The target is 7,8-dihydroneopterin aldolase from Bacteroidota.

Target sequence: MHKVCVNGLEIFAFHGISEEEKKTGTTFILDIEIECNFTKAAYEDNLKYTIDYSQVCSIAEEQMKITSNVVEHVAQRIVNAIYQRFSDIKKVKIKIQKKNPPLNAKLFSVGVEIEQ

Starting nanobody (both chains numbered sequentially): QVKLEESGGGSVQTGGSLRLTCAASGRGASAYNMGWFRQAPGKEREFVSGILLVRGRTGYADSVKGRFTISRDNAKNTVDLQMNSLKPEDTAIYYCAAFLFPSWRPSVENIDYWGQGTQVTVSS

Predicted structure:
């Protein structure tokens, strides 16, 4: 099993239901795992045969700029866009965490996880 | 923000073929599944075909199975509907649809963006 990973990608964005969330924004932390086969890239030292994680970051940043009411919505858009960009993907796992959520609870973050 | 533009509609005789194309553009367009709906005069808009980005899964309404084929070009961000063995009952306005709904058969309420529609007319 081969995976390309983007871990701890921090993106400032405005996702949320409340007016304050949409005006103030906060930092989101993204962890993305893409199951694929990069045996040929590893053997031949060629980016053509693997998933370029710089493009994965760009996809995530582009989708995060489009404000959503719920994090589930943007998570699904990022998964879809990864499948749109790259062929031969076996699975994509994304975890998105919202830092400093407007809750009366002491926690680091809240978030969602999709595996498709 | 997502804009859908259909092309390829027109008139054809029974038994003929047409190919519809829908181009998706605009901010975030690459993140949407795509499909086709149609609306005949005096009827409700109905599902025709859908294609998902995740694993490329496709599906069709029973009335068009075996005659219509949906395909997607990710590089161009376009979806095509190849319509073969056309019948007069296929006459309708065909609408491109974009959706995040996780199944190839969304309902009208699940559609996030609609195209303007293109007329398909099948004569006897």
């Amino acid at each position: 099993m081969h995976k390309v990973c983007v871990n701890g990608l921090e993106i400032f964005a405005f996702h949320g239901i409340s007016e304050e969330e949409k005006k103030t924004g906060t930092t989101f932390i993204l962890d993305i795992e893409i199951e694929c086969n990069f045996t040929k890239a590893a053997y031949e030292d060629n980016l053509k045969y693997t998933i370029d994680y710089s493009q994965v970051c760009s996809i995530a940043e582009e989708q995060m700029k489009i404000t959503s009411n719920v994090v589930e919505h943007v998570a699904q858009r990022i998964v879809n866009a990864i499948y749109q960009r790259f062929s031969d993907i076996k699975k994509v796992k994304i975890k998105i965490q919202k830092k400093n959520p407007p809750l009366n609870a002491k926690l680091f973050s809240v978030g969602v996880e999709i595996e498709q | 923000q997502v804009k859908l533009e259909e092309s390829g509609g027109g008139s054809v005789q029974t038994g003929g073929s047409l190919r519809l194309t829908c181009a998706a553009s605009g901010r975030g367009a690459s993140a949407y599944n795509m499909g086709w709906f149609r609306q005949a005069p005096g009827k409700e808009r109905e599902f025709v075909s859908g294609i998902l980005l995740v694993r490329g899964r496709t599906g069709y309404a029973d009335s068009v199975k075996g005659r219509f084929t949906i395909s997607r070009d990710n590089a161009k961000n376009t979806v095509d509907l190849q319509m073969n063995s056309l019948k007069p009952e296929d006459t309708a306005i065909y609408y491109c649809a974009a959706f995040l709904f996780p199944s190839w058969r969304p309902s009208v309420e699940n559609i996030d963006y609609w195209g303007q529609g293109t007329q398909v007319t099948v004569s006897s």

All structures here, and every gain, loss or tie, are computed rather than measured.

The first candidate is L100Q in the binder's CDR3, where Leu100 rests against the target's helical residues His73, Gln76 and Arg77. Its predicted interface is far worse than that of the running best, the starting design. The variant cannot be placed reliably on the target, perhaps because a long side chain with an amide tip is costly to bury here.

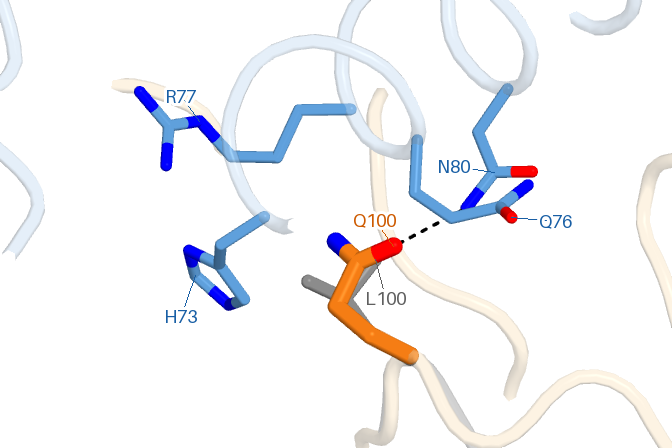
L100Q by the target's His73, Gln76, Arg77 and Asn80, with the old side chain gray, the new one orange and target residues blue. Each close-up shows one of several predicted models, with close polar atoms joined by dashes; only those that persist from model to model count as bonds in the text.

N33Y replaces the binder's Asn33 in CDR1, which only grazes the target's Asn80. Computed against the running best, the outcome is strongly negative for binding. No dependable pose emerges, and there may be too little room for an aromatic ring.

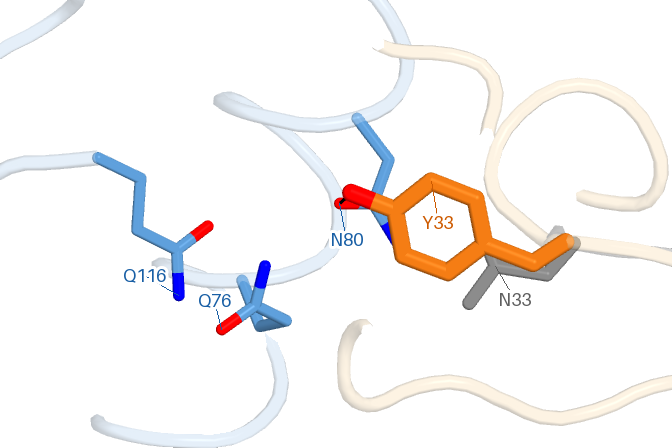
N33Y with the target's Gln76, Asn80 and Gln116.

R27T/Y32N/N33I/L53M changes CDR1 and CDR2 together. The binder's Arg27 lies against the target's Lys65 and Ile66 and hydrogen-bonds to the Lys65 backbone. Tyr32 meets the target's Arg77, Asn33 brushes its Asn80, and Leu53 covers its Asn80 and Gln84. Predicted recognition is much poorer than in the running best. The placement is uncertain, and no single swap can be blamed.

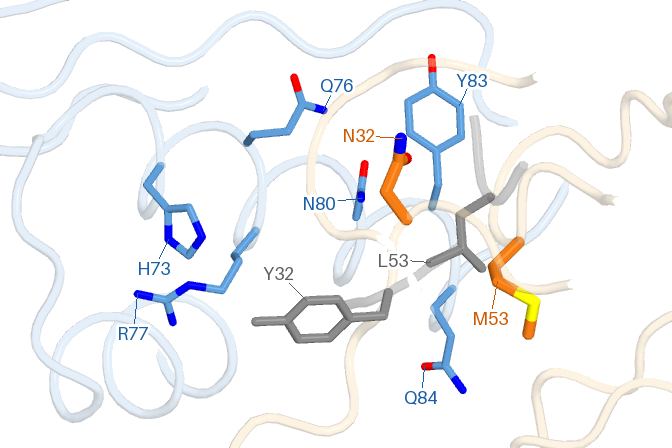
Y32N and L53M laid onto the earlier design's pose, with the target's Arg77, Asn80 and Gln84 among the residues drawn.

V54W alters the binder's Val54 in CDR2, which sits against the target's Tyr83 and Gln116. This variant is predicted to bind much worse. The model finds no convincing arrangement, which suggests that the indole is too large for a spot that valine fits.

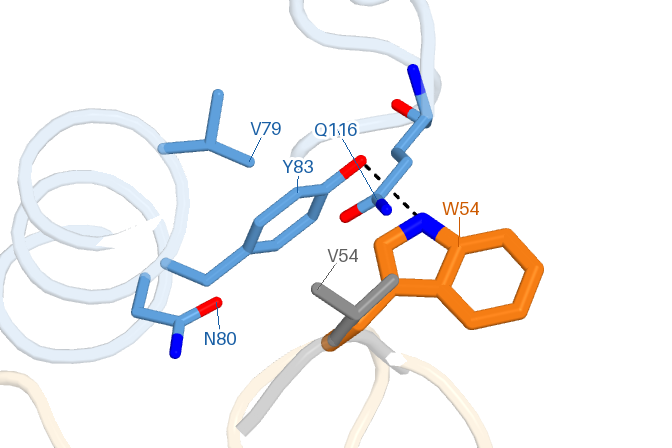
V54W with the target's Val79, Asn80, Tyr83 and Gln116.

In S30T/V54I/R55F/L100K, the outgoing Ser30 touches the target's Gln84, Val54 its Tyr83 and Gln116, and Leu100 its His73, Gln76 and Arg77, while Arg55 hydrogen-bonds to its Lys90 backbone. Relative to the running best, the set greatly weakens the predicted association. No trustworthy pose remains. Phenylalanine cannot donate arginine's hydrogen bond, and lysine would bring positive charge near the target's Arg77, but these possible costs cannot be separated.

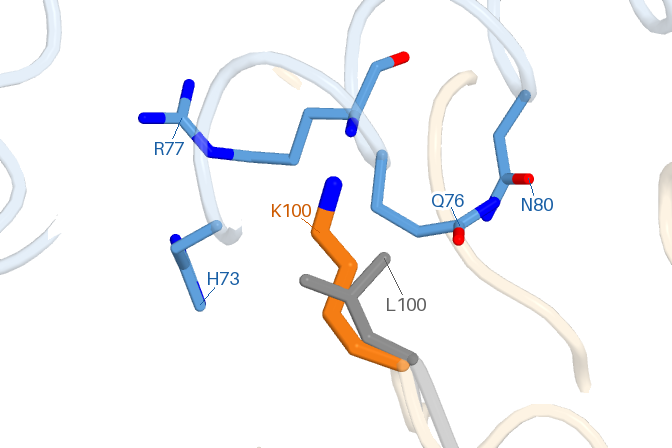
L100K laid onto the earlier design's pose, with the target's His73, Gln76, Arg77 and Asn80.

L53V swaps the CDR2 leucine that lies on the target's Asn80 and Gln84. The modelled interface is far worse than that of the running best. The binder no longer settles in a clear position. Valine is also hydrophobic, but being shorter and branched nearer the backbone, it may not reach the helix.

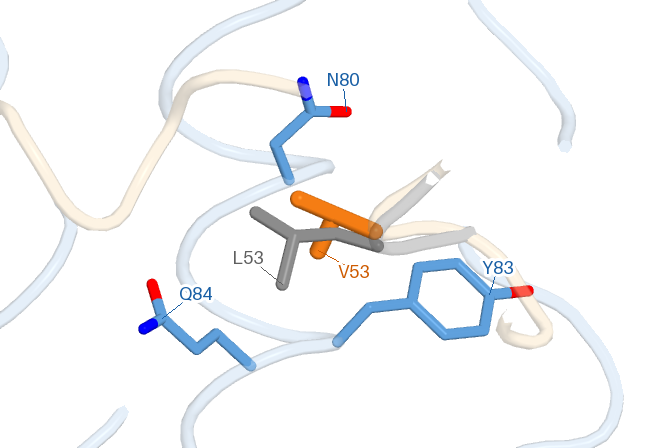
L53V with the target's Asn80, Tyr83 and Gln84.

R55I tests the binder's Arg55, with its hydrogen bond to the target's Lys90 backbone, on its own. The computed outcome is strongly negative for binding, and the docking becomes unreliable. Isoleucine has no side-chain donor, so a long, positively charged residue that can reach the backbone probably matters here.

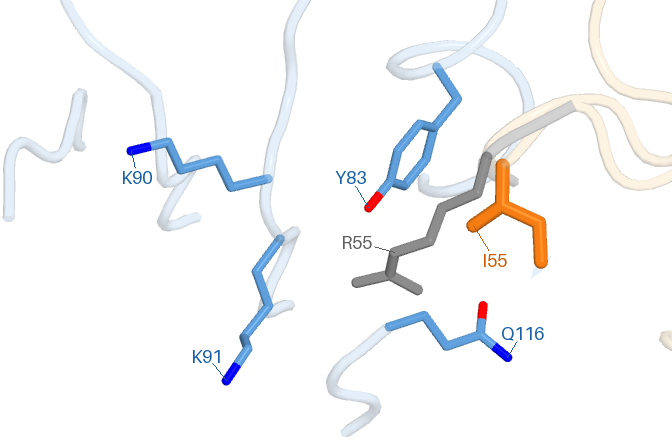
R55I laid onto the earlier design's pose, with the target's Tyr83, Lys90, Lys91 and Gln116.

L53P returns to the binder leucine on the target's Asn80 and Gln84. Recognition is predicted to be much poorer than in the running best, with no credible pose. Like valine, proline lacks leucine's reach, and its ring may also distort CDR2.

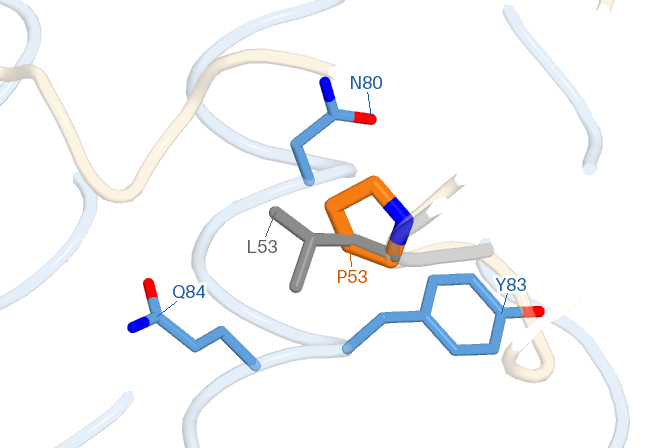
L53P with the target's Asn80, Tyr83 and Gln84.

L100I replaces the binder's Leu100, against the target's His73, Gln76 and Arg77, with its isomer. This variant is predicted to bind better and becomes the running best. Ile100 touches the same residues, so the contacts do not explain the gain. Branching next to the backbone may steady the loop or improve the fit.

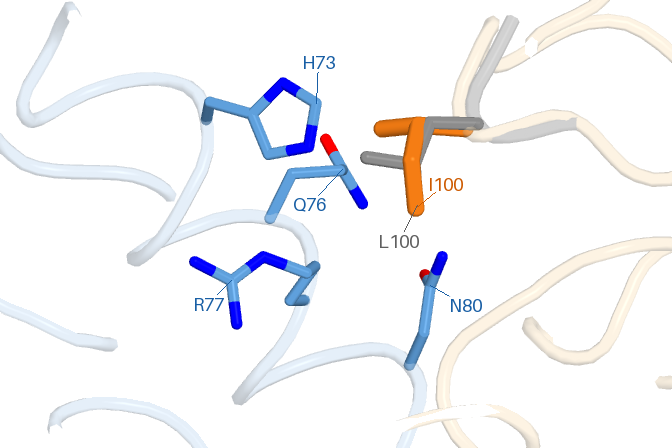
L100I with the target's His73, Gln76, Arg77 and Asn80.

G28L changes the binder's Gly28 in CDR1, which just skims the target's Gln63 and Ile66. Relative to the running best, the swap strengthens the predicted association, and it is carried forward. Leu28 nestles against the target's Ile66 and Arg77, probably burying nonpolar surface that glycine leaves open.

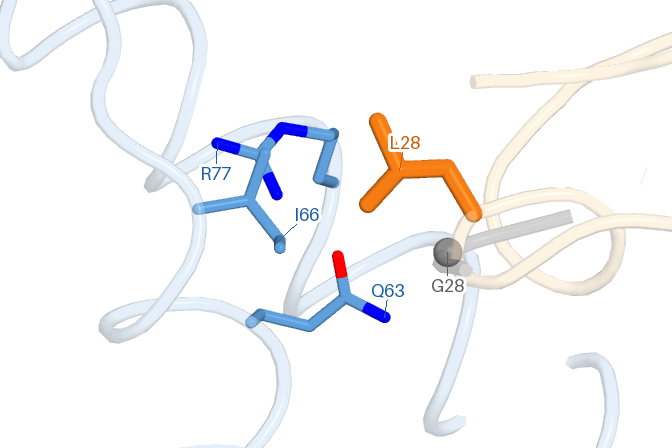
G28L with the target's Gln63, Ile66 and Arg77.

S30G removes the side chain of the binder's Ser30, which touches the target's Gln84. The predicted interface is about equal to that of the running best, so serine stays. Gly30 makes only glancing contact with the target's Asn80, Ala81 and Gln84, suggesting that the serine side chain contributes little.

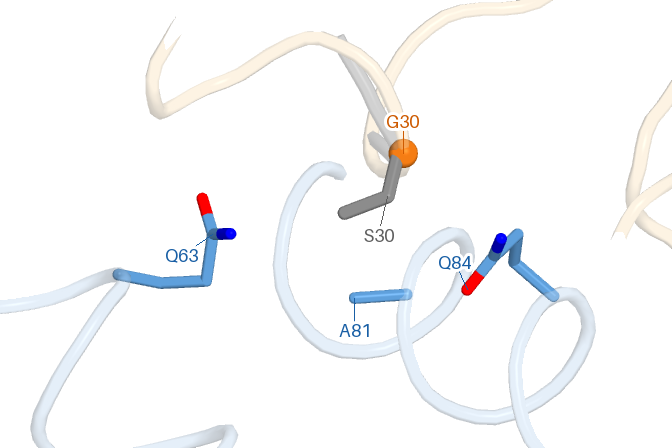
S30G with the target's Gln63, Ala81 and Gln84.

R55K/T58I/I111V/D112E spans CDR2 and CDR3. The binder's Arg55 hydrogen-bonds to the target's Lys90 backbone, while Thr58, Ile111 and Asp112 have no lasting contact with the target. The computed outcome is positive for binding, and all four swaps join the running best. Lys55 keeps the hydrogen bond and also leans on the target's Tyr83. Glu112, a methylene longer than aspartate, now touches and hydrogen-bonds to the target's His73. Ile58 and Val111 still form no steady contact. The added contacts are plausible sources of the gain, though no swap is isolated.

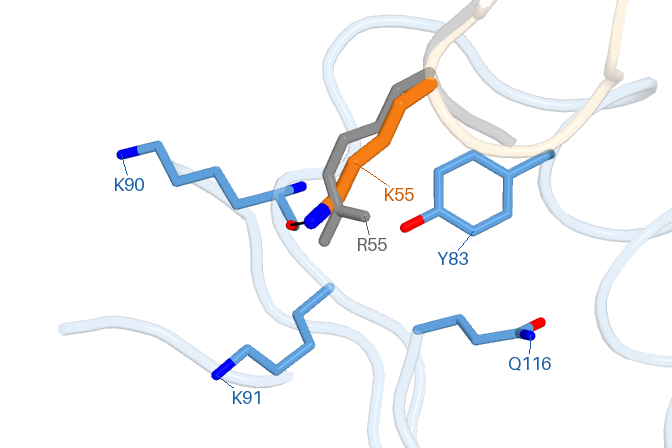
R55K with the target's Tyr83, Lys90, Lys91 and Gln116.

S30G comes up again in this new background, where the binder's Ser30 still meets the target's Gln84. Predicted recognition is about equal to that of the running best, and the swap is not kept. Glycine again only brushes the target's Asn80, Ala81 and Gln84, supporting a minor role for this side chain.

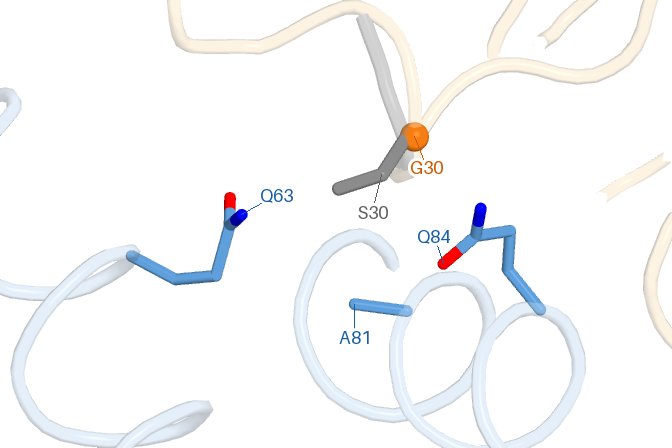
S30G in the updated design, with the target's Gln63, Ala81 and Gln84.

I100T changes the binder's Ile100, which rests on the target's His73, Gln76 and Arg77. The variant is expected to bind about the same, and isoleucine stays. Thr100 retains only the His73 contact, so contacts alone do not account for the tie. Threonine shares isoleucine's branching at the beta carbon, and that compact shape may count for more than being wholly nonpolar.

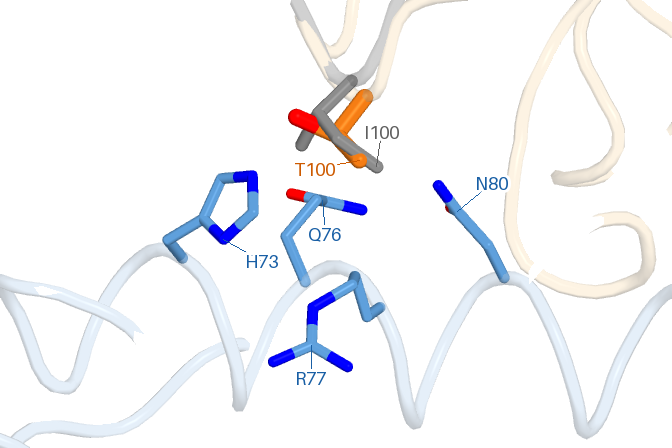
I100T with the target's His73, Gln76, Arg77 and Asn80.

S30A/Y32W/L53I/I100L touches all three CDRs. Beforehand, Ser30 meets the target's Gln84, Tyr32 its Arg77, Leu53 its Asn80 and Gln84, and Ile100 its His73, Gln76 and Arg77. Relative to the running best, the set greatly weakens the predicted association. Yet each position keeps its partners, and Trp32 adds the target's His73, Ile53 its Tyr83 and Leu28 its Gln63, while Lys55 loses its Tyr83. Undoing the earlier L100I may contribute, as may a strained fit at 32 or 53, but the contacts leave so large a drop unexplained.

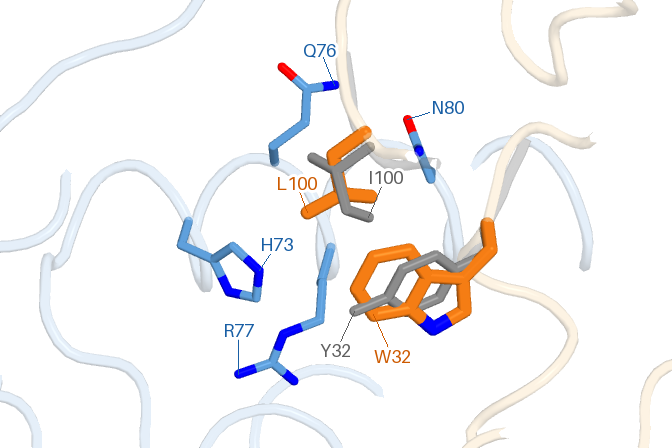
I100L and Y32W with the target's His73, Gln76, Arg77 and Asn80.

N110Q lengthens the binder's Asn110 in CDR3, which has no stable contact with the target. The modelled interface is about equal to that of the running best, which is unchanged. Gln110 does not engage the target either, probably explaining the indifference.

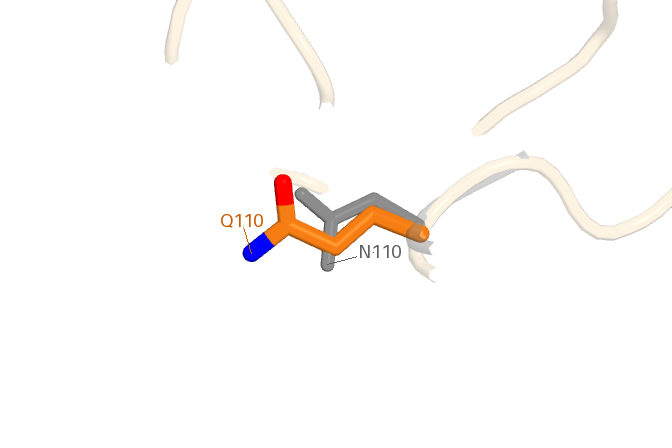
N110Q, with no target residue close enough to be drawn.

I100H puts an imidazole where the binder's Ile100 meets the target's His73, Gln76 and Arg77. Computed against the running best, the outcome is strongly negative for binding, and no well-defined complex results. Since threonine is tolerated, polarity alone is an unlikely cause. Histidine, like glutamine, may carry its polar atoms too far into a tight site.

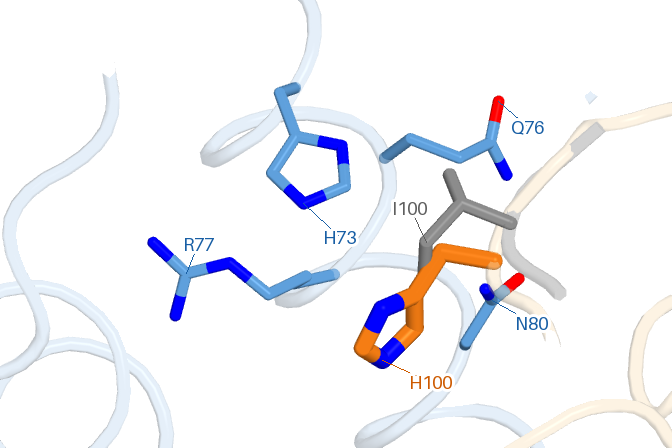
I100H with the target's His73, Gln76, Arg77 and Asn80.

The best design overall is G28L/R55K/T58I/L100I/I111V/D112E, predicted to bind far better than the start, with a confidently modelled interface.

Final sequence: QVKLEESGGGSVQTGGSLRLTCAASGRLASAYNMGWFRQAPGKEREFVSGILLVKGRIGYADSVKGRFTISRDNAKNTVDLQMNSLKPEDTAIYYCAAFIFPSWRPSVENVEYWGQGTQVTVSS

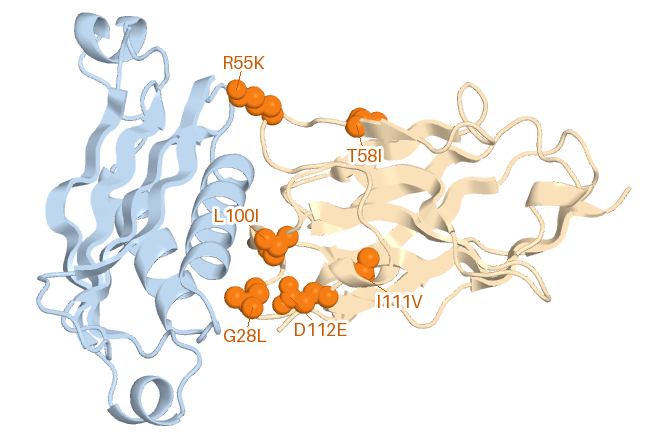
The whole final complex, with the target pale blue, the binder pale orange and side chains that differ from the start as orange spheres.

The predictions favor a binder that closely fits the target helix running from His73 to Gln84. Binder position 100 suits a compact, beta-branched residue, with isoleucine ahead of leucine and threonine about level with isoleucine. They also favor leucine at 28 against the target's Ile66 and Arg77, leucine at 53 on its Asn80 and Gln84, and a small nonpolar valine at 54 by its Tyr83 and Gln116. Position 55 suits a long, positively charged donor, lysine or arginine, for the target's Lys90 backbone. Glutamate at 112 reaches the target's His73, though its benefit is seen only in combination.

The final model also keeps the binder's Arg27 on the target's Ile66, and Ala31 and Tyr32 on its Arg77. The Ala31 backbone hydrogen-bonds to the target's Asn80, and the framework's Asn74 backbone and Asn77 to its Gln84. Positions 30 and 110 tolerate glycine and glutamine, respectively. The predictions argue against tyrosine at 33, tryptophan at 54, valine or proline at 53, isoleucine at 55, and glutamine or histidine at 100. More contacts do not by themselves mean better predicted binding.